The target is a PqqD family protein from Pseudomonadota.

Target sequence: MQYRPNEPDVVSEILDGEAVVIHLQSGTYYSLRDAALDVWQGLAAGWTADDIAACLADDAGVARESVAEPVADFVAQLVAEELVVPYATAGRDAARPFAPRGVFAAPQLQKFTDMQEMLLIDPIHEVTEAGWPIKNPKAE

Starting nanobody (numbered sequentially, not by an antibody scheme): EVQLVESGGGLVQAGGSLRLFCAASGFTFSGYWMAWLRQAPGKRREWVALITTEGYTSYADSVKDRFTISRDNAKNTVSLQMNSLKPEDTAIYFCARLRLLKIELWGQGTQVTVSS

Modelled complex:
Amino acid sequence: MQYRPNEPDVVSEILDGEAVVIHLQSGTYYSLRDAALDVWQGLAAGWTADDIAACLADDAGVARESVAEPVADFVAQLVAEELVVPYATAGRDAARPFAPRGVFAAPQLQKFTDMQEMLLIDPIHEVTEAGWPIKNPKAE
Amino acid sequence: EVQLVESGGGLVQAGGSLRLFCAASGFTFSGYWMAWLRQAPGKRREWVALITTEGYTSYADSVKDRFTISRDNAKNTVSLQMNSLKPEDTAIYFCARLRLLKIELWGQGTQVTVSS
């Protein structure tokens, strides 16, 4: 079974080894890193869970059987959260959609139900110096 | 030189409308998710709305169906149309640039005061 991101109801941004994902209908958002990010990118590129697991196992030098179940369980979580939907296949991208990591840990889905919480989670960036927030000069 | 400058605030009667603008400069505006936040006197800052690079939007429940966020990538602006304003909407409104749903940058804000 192939799956793809549930667009347009689900939107995402990928940068610097992390994805954030928002389900626009439920208002739930998620953070994906490491193997979770790799699985997300693989599904978006049309790869099956089995192909993704094989690739991750080869990258880490471990048996494919030890990776297959954690990957399949993670995909089932994505389906349960309606982040991906079944896709009646065409092909997949020939190029691998994620870089090798050399290690494997079970992918994890970090879920948040309050967007206020996420938008304000990093107060250190808000207090780092002076250039944040940019102050509007006031005429006085 | 990276700036966000809010404008369009003022005094308005309850039930009225107001449109806020945020002018962005010094960065590639079209590549960032943008948001509006607000802070009322004596309260914590709260999110109001966000808009993705593709134009998809999300709203706080308190403003849903009354406020509309939009962006104009040609003009490097993000806007907030506020309808059916209530005294509870009185706040300083801030425009923010997001990365991975974290606030990287925001402006000085623009005051909105809704009288009954």

Every structure and every verdict on binding here comes from computation, and none from experiment.

## Mutant 1

Q: What happens when the nanobody receives both Y56L in CDR2 and E104Q in CDR3?

A: Predicted affinity is higher, and this mutant becomes the baseline. Tyr56 lay against the target's Pro8, Val11 and Leu24, whereas the smaller Leu56 keeps only Leu24. The pose shifts, and the binder's Ser58 gains a hydrogen bond to the Leu24 backbone. Glu104 had no steady contact, and Gln104 only grazes the target's Glu126. Removing a negative charge may help against this acidic target, but neither substitution is tested alone, so neither can take the credit.

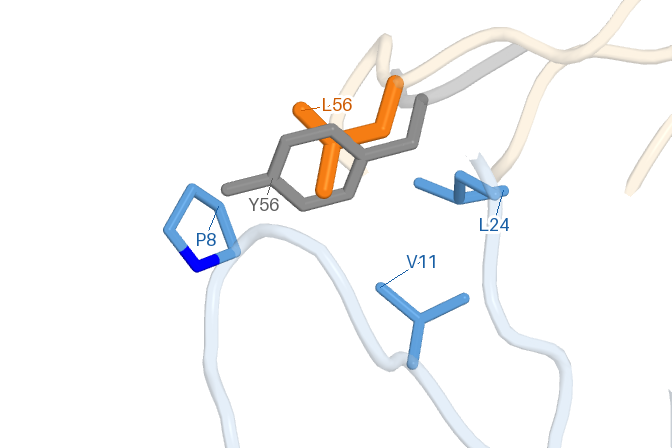
Y56L beside the target's Pro8, Val11 and Leu24, with the old side chain in gray, the new one in orange and target residues in blue. Here and below, any dashes link polar atoms that lie close in one sampled model; some don't hold up in repeat predictions, and the text doesn't count them.

## Mutant 2

Q: How does the aromatic substitution L50F in CDR2 fare?

A: It is disfavored by the calculation, so Leu50 stays. The leucine rested on the target's Met115, and the ring also reaches Ile22 and Leu24. The binder's Leu56 picks up the target's Val11, but Ser58 loses its hydrogen bond to the Leu24 backbone. The extra bulk may disturb CDR2 more than the added packing repays.

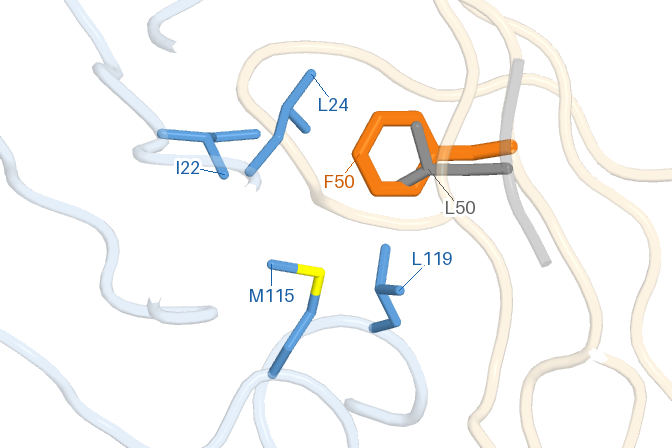
L50F with the target's Ile22, Leu24, Met115 and Leu119.

## Mutant 3

Q: What does L101F do in CDR3?

A: It brings a large predicted loss and is dropped. Leu101 sat against the target's Val20 and Tyr29. In a shifted pose, Phe101 keeps Tyr29 and meets Ile22, Met115 and Met118, but leaves Val20. Both side chains suit a nonpolar surface, so the likely problem is the shape of the rigid ring.

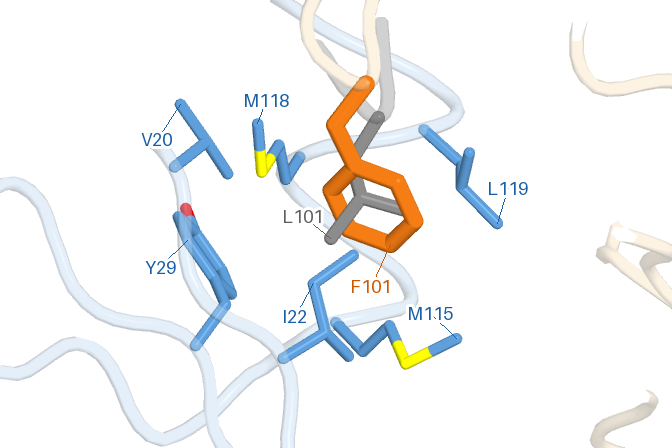
L101F among the target's Val20, Ile22, Tyr29, Met115, Met118 and Leu119.

## Mutant 4

Q: What follows from placing a positive charge in CDR3 with Q104R?

A: The predicted effect is negative, and the baseline keeps Gln104. The glutamine only brushed the target's Glu126. Arginine could in principle pair with that acid, but the pose moves and Arg104 finds no steady partner. Such faint contacts do not explain the loss.

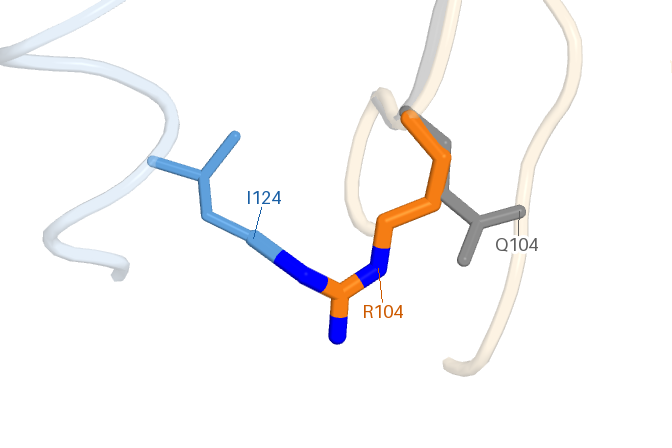
Q104R near the target's Ile124, with the old binder laid onto the new pose.

## Mutant 5

Q: How do T52R and S58R perform together in CDR2?

A: The pair is strongly disfavored by the calculation and is discarded. Thr52 lightly touched the target's Val11, while Ser58 lay against Leu24 and hydrogen-bonded to its backbone. The mutant has no reliable pose from which to read new contacts. Long, charged side chains may suit this nonpolar patch poorly, though either arginine could be responsible.

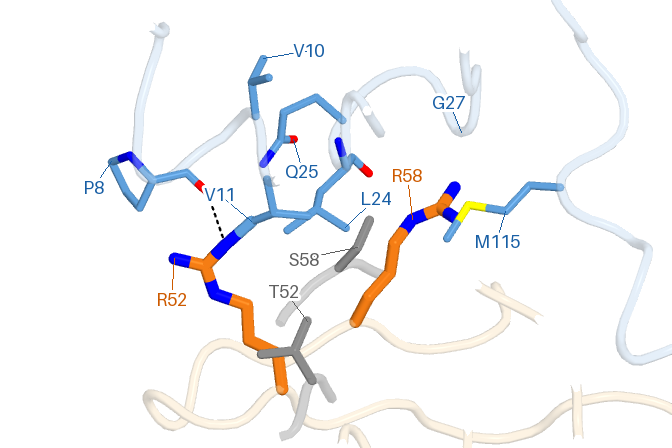
T52R and S58R with the target's Pro8, Val10, Val11, Leu24, Gln25, Gly27 and Met115.

## Mutant 6

Q: What is the effect of the acidic substitution L101D in CDR3?

A: Predicted affinity is far lower, and Leu101 remains. The leucine's packing against the target's Val20 and Tyr29 gives way to a complex that cannot be modelled with confidence. Burying a carboxylate among hydrophobic side chains strips it of water without offering a countercharge, which plausibly accounts for the result.

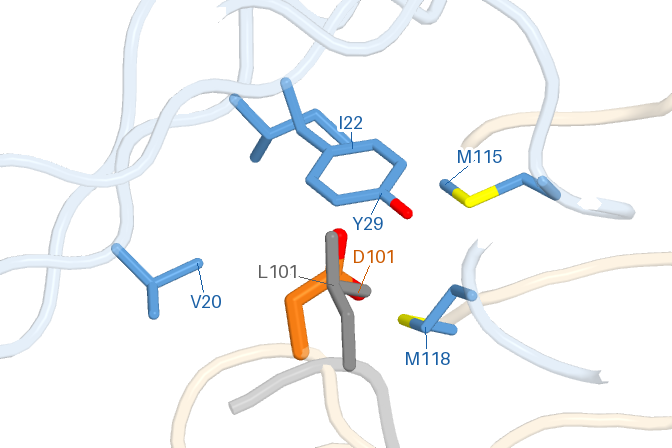
L101D with the target's Val20, Ile22, Tyr29, Met115 and Met118.

## Mutant 7

Q: How does L100E, also in CDR3, compare with the baseline?

A: It is predicted to impair binding severely and is not kept. Leu100 hydrogen-bonded through its backbone to the target's Glu13 and nestled against Glu13, Leu15, Glu18 and Val20. With Glu100, no dependable pose emerges. The substitution probably both sacrifices hydrophobic packing and invites repulsion from the target's glutamates.

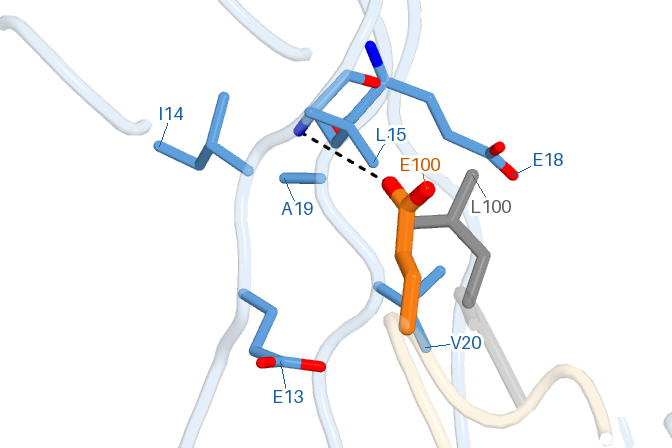
L100E beside the target's Glu13, Ile14, Leu15, Glu18, Ala19 and Val20.

## Mutant 8

Q: What comes of shortening a CDR2 side chain with T57A?

A: The result is a predicted gain, and Ala57 joins Leu56 and Gln104 in the baseline. Threonine and alanine alike only skim the target's Leu24, so direct contact does not explain it. The pose shifts, however, and the binder's Lys64 forms a hydrogen bond to the backbone of the target's Gln25. The benefit may be indirect, arising from how the nanobody settles against that loop.

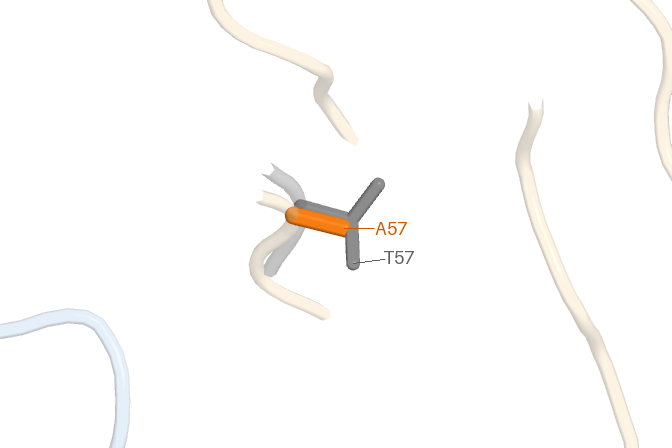
T57A, with no target residue close enough to be drawn.

## Mutant 9

Q: What happens when S58L in CDR2 is combined with L98N in CDR3?

A: A large predicted loss follows, and both are dropped. Leu58 gives up the serine's hydrogen bond and packing at the target's Leu24 and touches Met115 instead. Asn98, like Leu98, hardly reaches the target's Leu119.

In the altered pose, the binder's Trp33 leaves the target's Val11, Ser12 and Ile22 for Val20, and both it and the binder's Thr53 hydrogen-bond to Glu13. These new bonds apparently do not make up for the lost packing. Which substitution drives the rearrangement is unresolved.

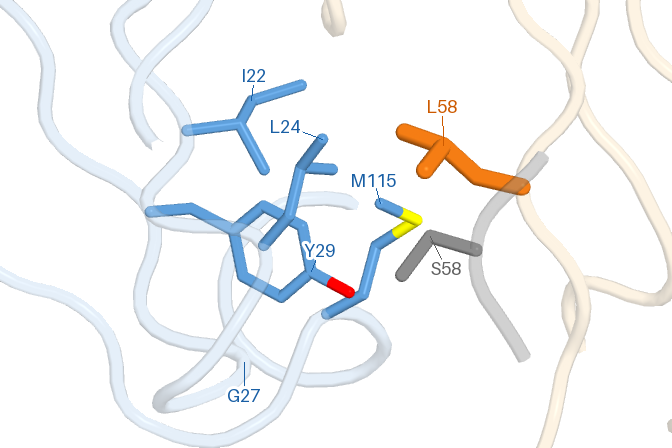
S58L with the target's Ile22, Leu24, Gly27, Tyr29 and Met115.

## Mutant 10

Q: How does the design respond to S58G in CDR2 together with L100S in CDR3?

A: Predicted affinity falls sharply, leaving the baseline unchanged. Gly58 loses the hydrogen bond to the target's Leu24 and scarcely touches it, and the binder's Leu56 also leaves Leu24 as the pose moves. Ser100 retains the backbone hydrogen bond to the target's Glu13 and the contact with Val20, but no longer packs against Glu13 or Leu15. Thinner packing is a likely cause, although the two substitutions cannot be separated.

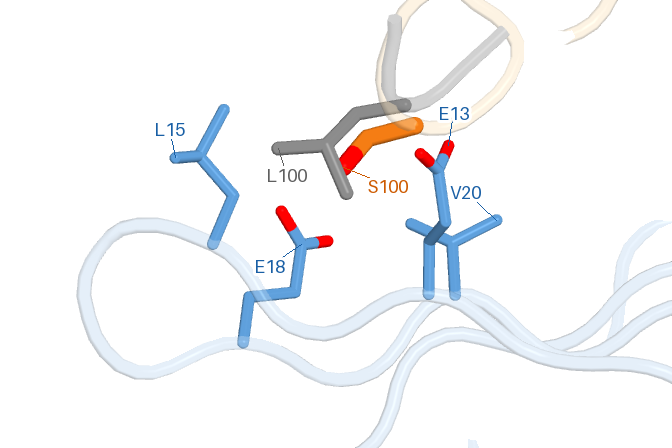
L100S with the target's Glu13, Leu15, Glu18 and Val20.

## Mutant 11

Q: What does the conservative substitution L101V do in CDR3?

A: The calculation disfavors it, though less than phenylalanine or aspartate, and Leu101 stays. In the current baseline, the leucine meets the target's Val20, Tyr29 and Met118. With the pose shifted, Val101 keeps Val20 but trades the others for Ile22 and Met115. Taken together, the variants suggest that this site needs leucine's reach and shape as well as its hydrophobicity.

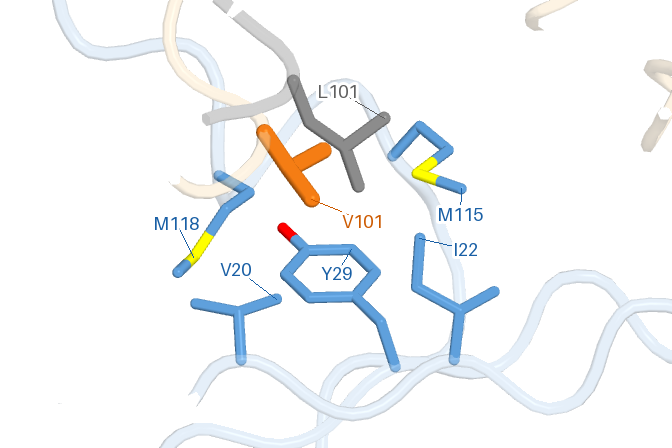
L101V among the target's Val20, Ile22, Tyr29, Met115 and Met118.

## Mutant 12

Q: How does the nonpolar substitution Q104L in CDR3 fare?

A: Predicted affinity is lower, so Gln104 is retained. The glutamine has no steady target contact in this baseline, and Leu104 merely grazes the target's Ala139 in a shifted pose. As with arginine, the contacts offer no clear explanation.

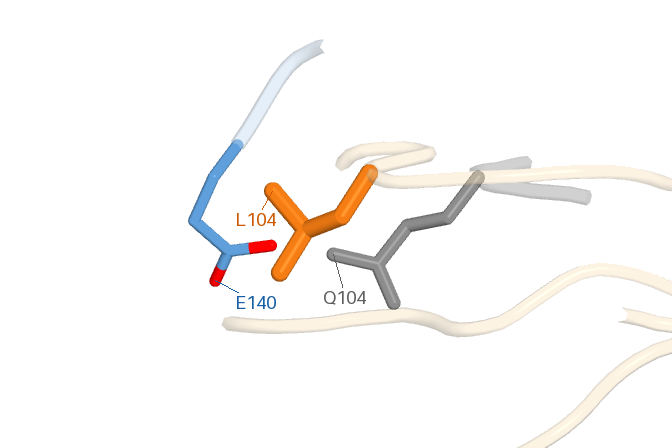
Q104L near the target's Glu140.

## Mutant 13

Q: What is the effect of L100M in CDR3?

A: The predicted effect is neutral, and the baseline keeps Leu100. Met100 preserves the backbone hydrogen bond to the target's Glu13 and the packing against Glu13, Leu15 and Val20, while extending to Ile14, Glu18 and Ala19. The pose shifts, and the binder's Trp33 loses the target's Ser12. The site appears to accept either sizeable nonpolar side chain, with no net reward for broader contact.

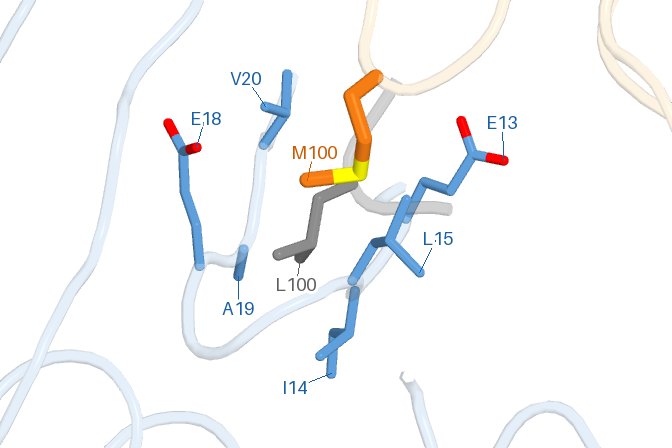
L100M with the target's Glu13, Ile14, Leu15, Glu18, Ala19 and Val20.

## Mutant 14

Q: What happens when S58W places a large ring in CDR2?

A: It is predicted to improve binding, and Trp58 enters the baseline. Ser58 packed against the target's Leu24 and hydrogen-bonded to its backbone. Trp58 gives up that bond but spans Leu24, Gly27 and Met115.

The pose adjusts, and the binder's framework Trp47 gains a hydrogen bond to the Met115 backbone and contact with the target's Met118. Meanwhile, the binder's Arg45 loses its backbone hydrogen bond to the target's Gln116, and Leu50 leaves Met115. The broad indole probably helps by bridging the target's loop and helix, and the absence of a side chain on Gly27 may give it room.

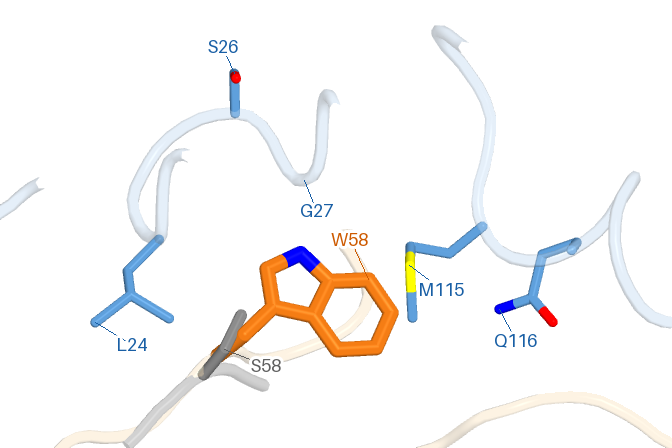
S58W with the target's Leu24, Ser26, Gly27, Met115 and Gln116.

## Mutant 15

Q: How does W33I in CDR1 compare with the baseline?

A: The predicted effect is strongly negative, and Trp33 stays. Its ring covered the target's Val11, Ser12, Glu13 and Ile22, whereas Ile33 makes no steady contact. As the pose shifts, the binder's Arg99 loses its salt bridge to Glu13, and the binder's Arg45 and Trp106 both leave the target's Trp132. Such widespread losses suggest that Trp33 anchors the whole arrangement.

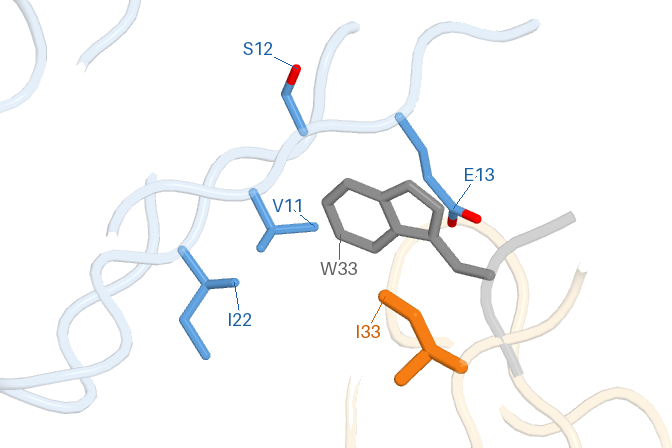
W33I with the target's Val11, Ser12, Glu13 and Ile22.

## The resulting design

Mutant 14 is the best overall, carrying Y56L, T57A, S58W and E104Q. Its predicted affinity is far higher than that of the starting nanobody, and its interface is modelled with confidence.

Final sequence: EVQLVESGGGLVQAGGSLRLFCAASGFTFSGYWMAWLRQAPGKRREWVALITTEGLAWYADSVKDRFTISRDNAKNTVSLQMNSLKPEDTAIYFCARLRLLKIQLWGQGTQVTVSS

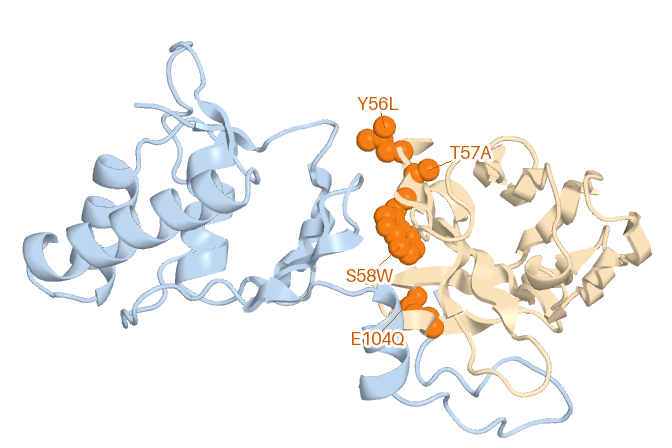
The whole final complex, with the target in pale blue, the binder in pale orange and the side chains that differ from the start as orange spheres.

## What this target wants

The predictions favor a largely hydrophobic binder surface that covers the target's strands and the helix from Met115 to Leu120. Position 33 favors tryptophan over the target's Val11 to Glu13 and Ile22. Position 100 takes leucine or methionine, with a backbone hydrogen bond to Glu13. Position 101 prefers leucine against Val20, Tyr29, Met115 and Met118, and position 58 benefits from tryptophan between Leu24 and Met115.

Around these, the calculation favors leucine at 50, alanine at 57 and glutamine at 104, with leucine at 56 supported only as part of a pair. The binder's Trp47 on the helix, Arg99 paired with the target's Glu13, and Arg45 and Trp106 against the target's Trp132 also contribute contacts, although none is tested by substitution.

The predictions argue against acids at 100 or 101, phenylalanine at 50 or 101, valine at 101, isoleucine at 33, arginine or leucine at 104, and arginines at 52 and 58 together. They favor added bulk only where it fits without displacing the existing anchors.